Q: The target is a nucleotidyltransferase family protein from a Paracoccaceae bacterium, and the binder is a nanobody.

Target sequence: MNNQGNHNWVTIIIPAAGLSSRMAGKDKLTMPVGNSNLLRLTTEKALSSMASEVIVVTRRNQHARNRIIDGLGIKLVHPDSGINQMSVSIIAGLHAAHHSSEGILILLPDMPLIETADINMLIENFHHEKIIRATNQYKEPGHPVLFPKSLFPAIMATKGDNGPREVIAMNEDLLKLIKLDNEKAMVDVDTPESWDQWISEYNKTGAGEGT

Starting nanobody: QVQLQESGGGLVMTGGSLRLSCAVSGRTSGSYAIAWFRQAPGKEREFVSGMKILSDSTYSADSVKDRFTISRDKTKNTVYLQMNSLKPEDTAVYYCAASRVFFSRGGLSPDDVDYWGQGTQVTVSS

Predicted structure:
């Protein structure tokens, strides 16, 4: 290995422009988690990975989110469109990706069980002609997903919240599944109940202590 | 917002060693990649060695990878470049750099650097 850093250029896109509509008026990405919050924890996991660049997509008026990640070694991107759809965020991130990018890994900020080692597992399995997708132990497809550059035009053409899934569905012959432990590829925190369950486990493990 | 200050340059004989230091400051500086570049007279700046602070992963250019080692001291927020078996061709101004991208293959382009230090001269004499 050429000095441990000789990997393919993967850009991580963290689509963080969405609303927290199922959290009773609270913004799950900025709520306290130990001495941090979900958005910062997710961003730091990405920055700690083998990725060559990290792009965080927020809206200009999401001041608390922007403040949390201000000054980190990321590219902060704001979509031009006011439409609240996942495809809008991913497209904005992809448009800002470095020209040398060979692939994009979509890292959802509401899936806190994904760790840096899981991200690296996908990056290590990068292939120029394959979609790399995480699964649970039963091979049920989940997140994150890593798309090769050859599919960037297809991603740029997507609409709605299911656009990336449509790209996968149309290219199933390119799919390579990577099994992650337990249910981490499947679990998100999008309701007060799932939040409470996750934060309870987080506090018990002491994972909230910063490094 | 990231500030970089190099030290440790000087004159050394062929085969000798030097350790360069880069003091890194700024509240969020730890989330950047820190790299060393060098510029010999009449040449372009070229990548030498770099590390991602958060992961401690490192990369060094092929021309130096078996002679130079990049490391850091977390308590001092300082990144080091240990240069061993120095050759006259290593003579250059050495710059510390901070970047939001860390490009592992072929090094890092100077165009991708967000912040530069002032530079420190290394001269290797025969």
């Amino acid at each position: 290995m050429n000095n441990q850093g000789n990997h393919n250029w993967v850009t991580i896109i963290i689509p963080a422009a969405g609303l927290s509509s199922r959290m009773a008026g609270k913004d799950k990405l900025t709520m306290p988690v130990g001495n941090s919050n979900l958005l910062r924890l997710t961003t730091e996991k990405a920055l700690s990975s083998m990725a060559s660049e990290v792009i965080v997509v927020t809206r200009r008026n999401q001041h608390a989110r922007n403040r949390i990640i201000d000054g980190l070694g990321i590219k902060l991107v704001h979509p031009d469109s006011g439409i609240n759809q996942m495809s809008v965020s991913i497209i904005a991130g992809l448009h800002a990706a470095h020209h040398s990018s060979e692939g994009i890994l979509i890292l959802l900020p509401d899936m806190p069980l994904i760790e840096t080692a899981d991200i690296n597992m996908l990056i290590e399995n990068f292939h120029h002609e394959k979609i790399i997708r995480a699964t649970n132990q039963y091979k049920e497809p989940g997140h994150p997903v890593l798309f090769p550059k050859s599919l960037f035009p297809a991603i740029m053409a997507t609409k709605g919240d299911n656009g990336p899934r449509e790209v996968i569905a149309m290219n199933e012959d390119l799919l390579k599944l990577i099994k992650l432990d337990n249910e981490k590829a499947m679990v998100d925190v999008d309701t007060p109940e799932s939040w409470d369950q996750w934060i309870s486990e987080y506090n018990k493990t002491g994972a909230g202590e910063g490094t | 917002q990231v500030q970089l200050q190099e030290s440790g340059g000087g004159l050394v004989m062929t085969g000798g060693s030097l350790r360069l230091s880069c003091a890194v400051s700024g509240r969020t500086s730890g989330s950047y990649a820190i790299a060393w570049f060098r510029q010999a007279p009449g040449k372009e700046r070229e990548f030498v060695s770099g590390m991602k602070i958060l992961s401690d992963s490192t990369y060094s250019a092929d021309s130096v990878k078996d002679r130079f080692t990049i490391s850091r001291d977390k308590t001092k927020n300082t990144v080091y470049l240990q240069m061993n078996s120095l050759k006259p061709e290593d003579t250059a101004v050495y710059y510390c750099a901070a970047s939001r991208v860390f490009f592992s293959r072929g090094g890092l382009s100077p165009d991708d650097v967000d912040y530069w230090g002032q530079g420190t001269q290394v001269t290797v004499s025969s």

How does this design sit?

A: Every structure and change in binding here is computed, not measured. Numbering runs sequentially along each chain, without an antibody scheme. CDR1 lies against the target's Gly71 to Gly73 loop. In CDR2, Lys52 hydrogen-bonds to the backbone of target Leu47, Ser49 and Ala51. CDR3 spans the target's N-terminal loop around Trp9, along with its Ser52, His98 and Glu102.

Q: What does swapping Ser31 to Lys do to affinity?

A: Predicted affinity falls sharply. Ser31 rests on target Leu72 and hydrogen-bonds to the Gly73 backbone, whereas the variant has no reliable pose. A long, charged side chain may not fit where serine tucks close to the loop.

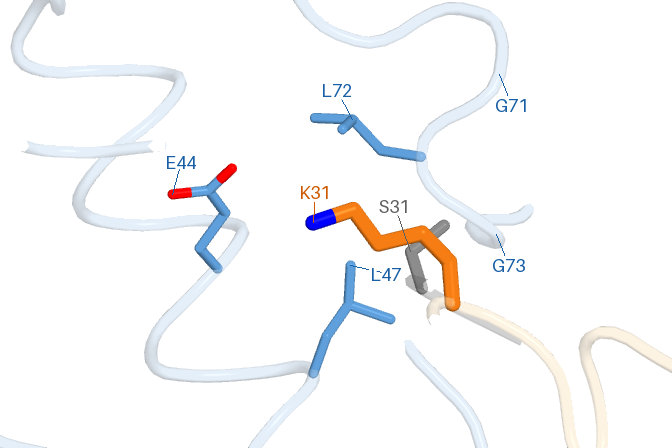
Ser31 to Lys near target Leu72 and Gly73, with the old side chain gray, the new one orange and target residues blue. Here and below, any dashes link polar atoms that lie close in one sampled model; the text goes by what most predictions agree on, which may be fewer bonds.

Q: Is Arg100 to Tyr bad news for binding?

A: Yes, predicted binding suffers badly. Arg100 lies against target Gly73 and Ile74, and with tyrosine the binder cannot be placed confidently. A rigid ring may follow that surface less well than a flexible chain.

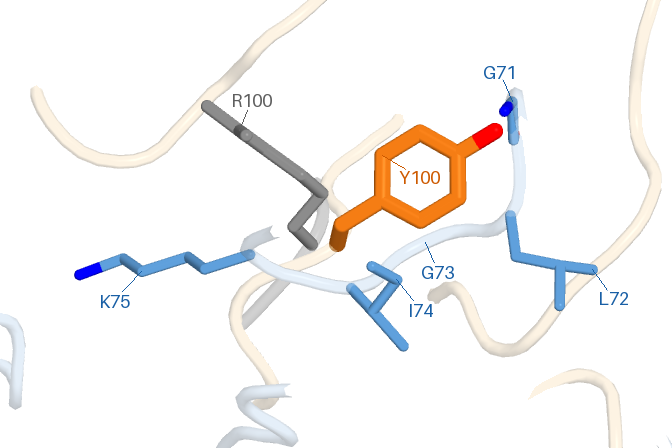
Arg100 to Tyr, overlaid on the earlier pose, near target Gly73 and Ile74.

Q: Do Thr28 to Ile, Val101 to Leu and Arg105 to His together make the binder stick better?

A: No, they make predicted binding worse. Ile28 loses threonine's packing and hydrogen bond at the target's Gly71 loop. Leu101 reaches beyond target Trp9 to Glu53 and His98. His105 gives up the salt bridge to target Glu102 but bonds to the Gly5 and His7 backbone. The lost polar contact at 28 is a plausible cost, though no swap is isolated.

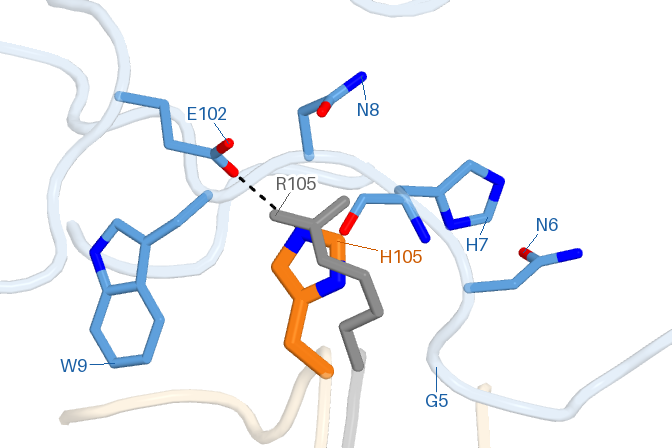
Arg105 to His near target Gly5, His7, Asn8 and Glu102.

Q: Is the Phe102 to His variant predicted to be the better binder?

A: No, it is predicted far worse, with no dependable pose. Phe102 bonds to target Ser52 through its backbone, which histidine could also do, so those contacts don't explain the loss. The more polar ring may be poorly tolerated.

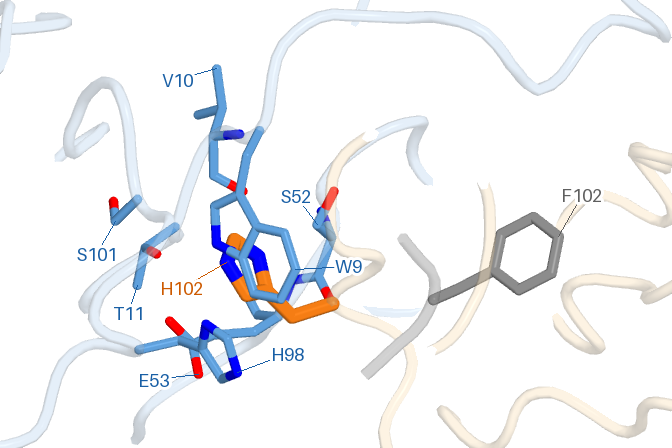
Phe102 to His, overlaid on the earlier pose, near target Trp9, Ser52 and Glu53.

Q: How do Thr58 to Ile and Val101 to Phe affect affinity?

A: Predicted affinity increases, making this the running best. Val101 touches only target Trp9, while Phe101 also covers Glu53, Lys75 and His98. Position 58 loses its backbone bond to target Gly5, and binder Tyr32 gains a bond to the target's Gly71 backbone. The ring's broader packing probably helps, but the swaps come as a pair.

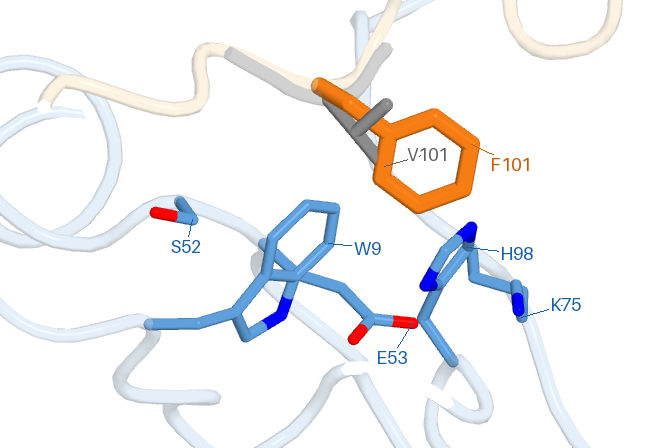
Val101 to Phe among target Trp9, Glu53, Lys75 and His98.

Q: Does Arg105 to Ser hurt?

A: No, the prediction is neutral, and arginine stays. In the running best it packs against target Asn8 and hydrogen-bonds to it. Serine instead bonds to the backbone of target Asn6 and His7, apparently an even trade.

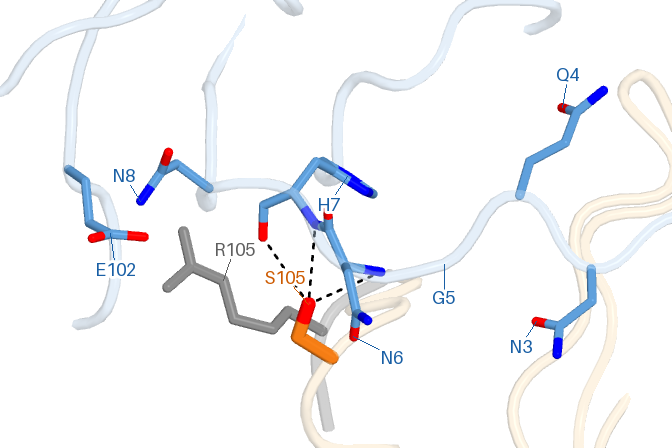
Arg105 to Ser near target Asn6, His7 and Asn8.

Q: Does Thr28 to Asn tighten the grip on the target?

A: Yes, it improves predicted binding and becomes the running best. Asn28 keeps the packing on target Gly71 and Leu72, and replaces the bond to the Gly71 backbone with bonds to Arg40 and the Asp70 backbone. An amide can both donate and accept hydrogen bonds, which likely suits this polar spot.

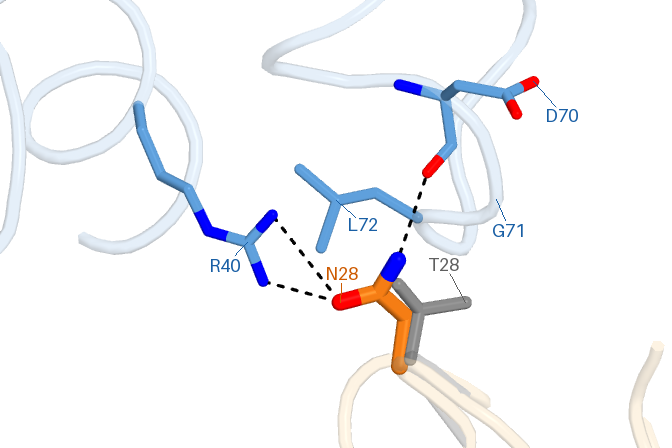
Thr28 to Asn near target Arg40, Asp70, Gly71 and Leu72.

Q: Is a variant with Lys52 to Trp, Arg100 to Lys and Asp112 to Tyr predicted to bind better?

A: No, far worse, and no convincing pose emerges. The swaps replace the residues that bond to the target's Leu47 to Ala51 backbone, its Ile74 backbone and its His98. Tryptophan cannot mimic the way lysine's charged tip gathers carbonyl oxygens, but any of these swaps could be responsible.

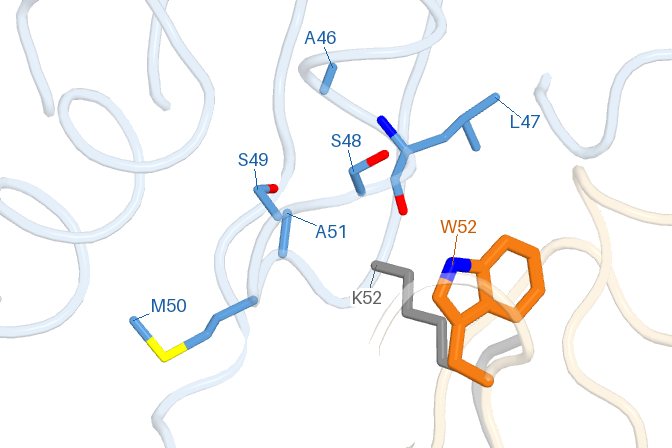
Lys52 to Trp, overlaid on the earlier pose, near target Leu47, Ser49 and Ala51.

Q: What is the effect of Arg105 to Ser now that Asn28 is in place?

A: There is no discernible effect on predicted affinity, so the running best stands. Here arginine packs on target Asn6 and Asn8 and forms a salt bridge with Glu102, while serine only grazes His7. Those arginine contacts seem to contribute little.

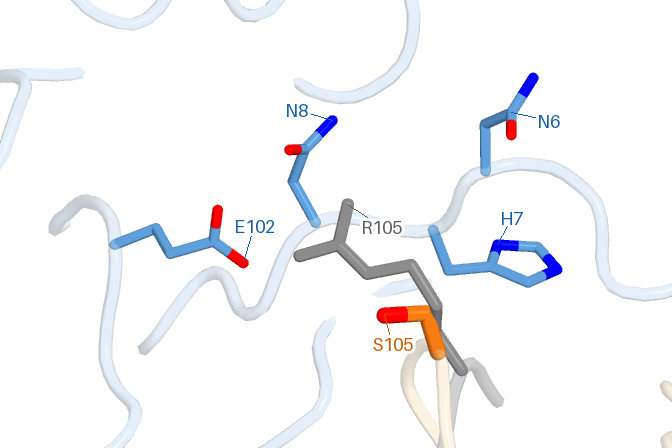
Arg105 to Ser near target Asn6, His7, Asn8 and Glu102.

Q: Are Ser57 to Ile, Ile58 to Val and Phe103 to Gly bad news?

A: No, good news: predicted binding rises, and all three enter the running best. Ile57 finds target Met50, where serine has no lasting contact, while position 58 lets go of target Asn2. Gly103 gives up packing on target Trp9 and bonds through its backbone to His7. Binder Ser104 takes over against Trp9, and binder Ser55 bonds to the target's Ser48 backbone. Hydrophobic packing and a more flexible CDR3 may both contribute.

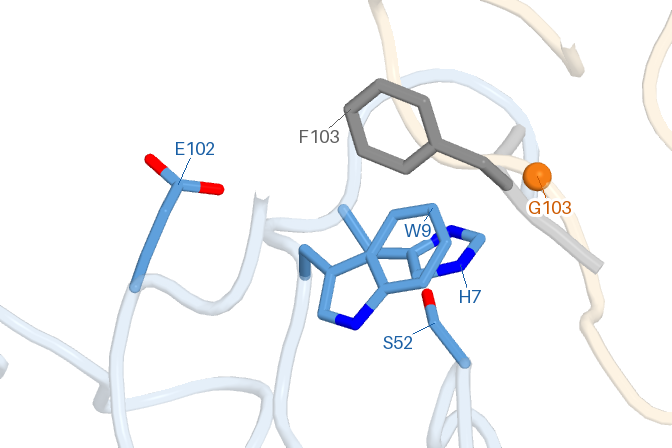
Phe103 to Gly near target His7 and Trp9.

Q: Do Ser31 to Asp, Ile57 to Val and Ser104 to Tyr help it hold on?

A: No, predicted binding is much worse. Asp31 keeps serine's contacts and adds target Leu47, but binder Arg27 and Asn28 lose their bonds to target Asp70. Val57 leaves target Met50, and Tyr104 moves from Trp9 to Gly5, His7 and Met50. A charge against leucines, the shorter valine or the bulky tyrosine could each outweigh the added contacts.

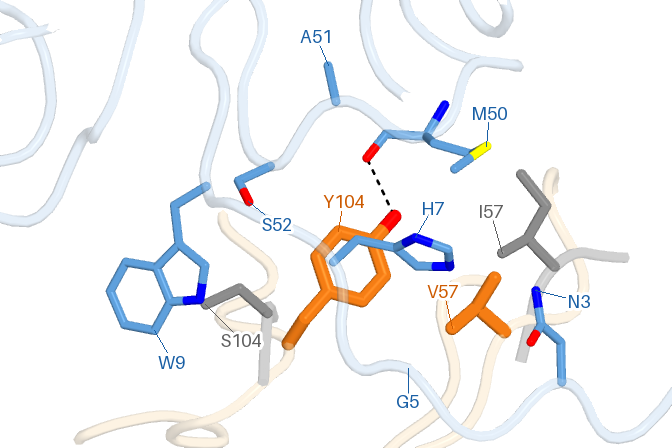
Ser104 to Tyr and Ile57 to Val near target Gly5, His7, Trp9 and Met50.

Q: Does the variant with Val58 to Thr and Arg105 to Ser come out ahead?

A: No, it is predicted comparable, and neither swap is kept. Thr58 adds a bond to the target's Asn3 backbone. Ser105 retains the backbone pairing with target His7 and exchanges Asn8 and Glu102 for Asn6. This end of the target seems to accept several polar arrangements.

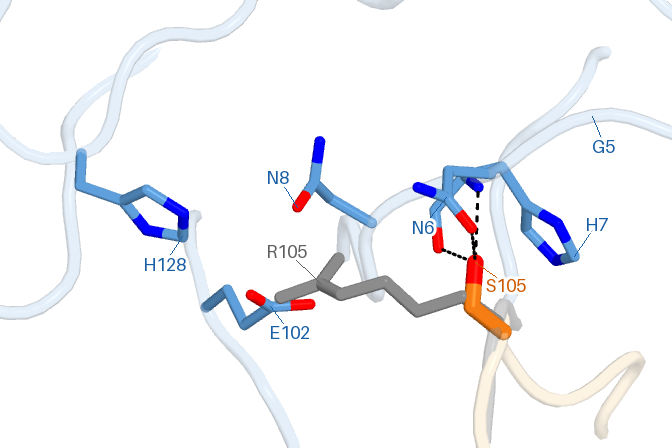
Arg105 to Ser near target Asn6, His7, Asn8 and Glu102.

Q: How does Ser104 to Thr change affinity?

A: Predicted affinity hardly moves, so serine stays. Threonine keeps target Trp9 and adds packing on His7, but binder Arg105 loses its backbone bond to His7, and binder Arg27 its bond to the target's Asp70 backbone. Gains and losses may cancel.

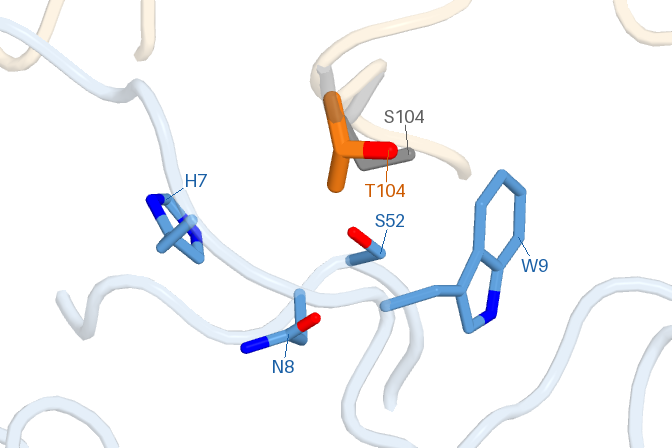
Ser104 to Thr beside target His7 and Trp9.

Q: Is there a price for Lys52 to Ser with Tyr59 to Thr?

A: Yes, predicted binding drops steeply. Ser52 on the binder makes none of lysine's bonds to target Leu47, Ser49 and Ala51, and binder Ser55 loses target Ser48. Tyr59 has no stable contact to lose, and Thr59 only brushes target Gln4. That points to the missing lysine, without isolating it.

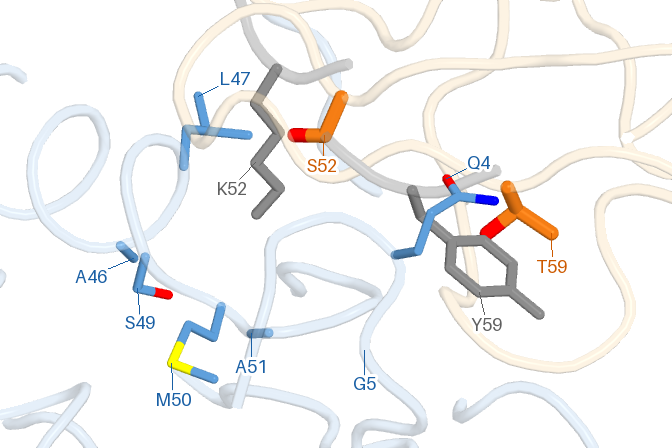
Lys52 to Ser and Tyr59 to Thr near target Gln4, Leu47, Ser49 and Ala51.

Q: Do Phe102 to Leu and Asp112 to Gly improve binding?

A: No, they make predicted binding far worse. Leu102 preserves the backbone bonds to target Ser52 but loses the ring's packing on His7. Gly112 has no side chain to replace aspartate's hydrogen bond and packing with target His98. Binder Arg27 also loses target Asp70. Either swap could drive the loss.

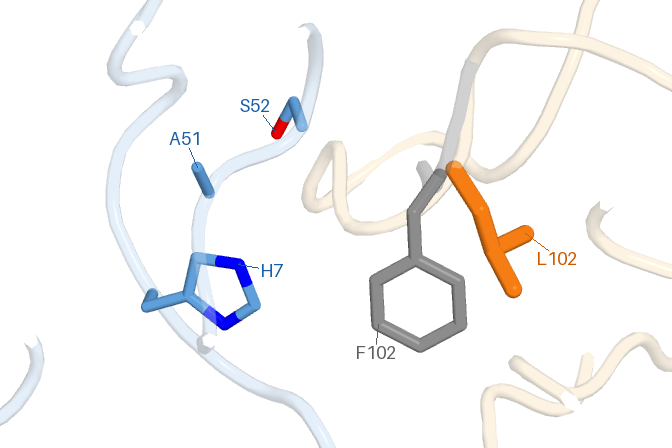
Phe102 to Leu near target His7, Ala51 and Ser52.

Q: Which design is best overall?

A: The one carrying Asn28, Ile57, Val58, Phe101 and Gly103. It is predicted to bind far better than the start, with a confidently modelled interface.

Its sequence is: QVQLQESGGGLVMTGGSLRLSCAVSGRNSGSYAIAWFRQAPGKEREFVSGMKILSDIVYSADSVKDRFTISRDKTKNTVYLQMNSLKPEDTAVYYCAASRFFGSRGGLSPDDVDYWGQGTQVTVSS

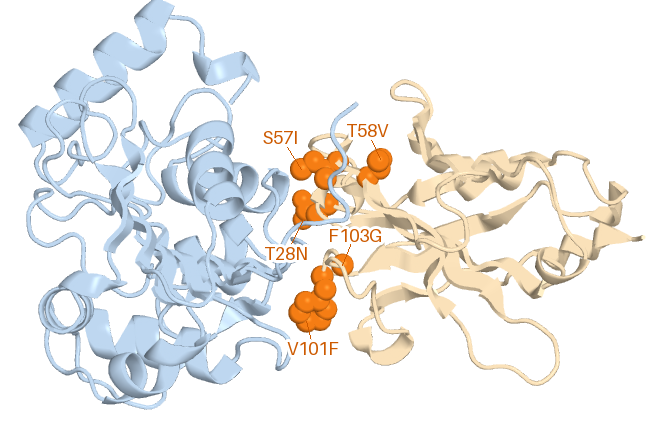
The final complex, with the target pale blue, the binder pale orange and side chains that differ from the start as orange spheres.

Q: What does this target want from a binder?

A: Along its Asp70 to Gly73 loop, the predictions favor an amide at binder position 28 that also reaches target Arg40, a small serine at 31 and arginine at 100. They favor Lys52 against the target's Leu47 to Ala51 backbone, and Phe102 beside target His7 and Ser52. With evidence only from combined swaps, they also favor Ile57 on target Met50, an aromatic at 101 spanning target Trp9 to His98, glycine at 103 and Asp112 bonded to target His98.

Binder position 105 tolerates arginine or serine, 104 takes serine or threonine, and 58 appears forgiving. The predictions argue against lysine at 31, tyrosine at 100 and histidine at 102 and, less directly, against acid at 31, bulk at 104 or replacing Lys52 or Asp112.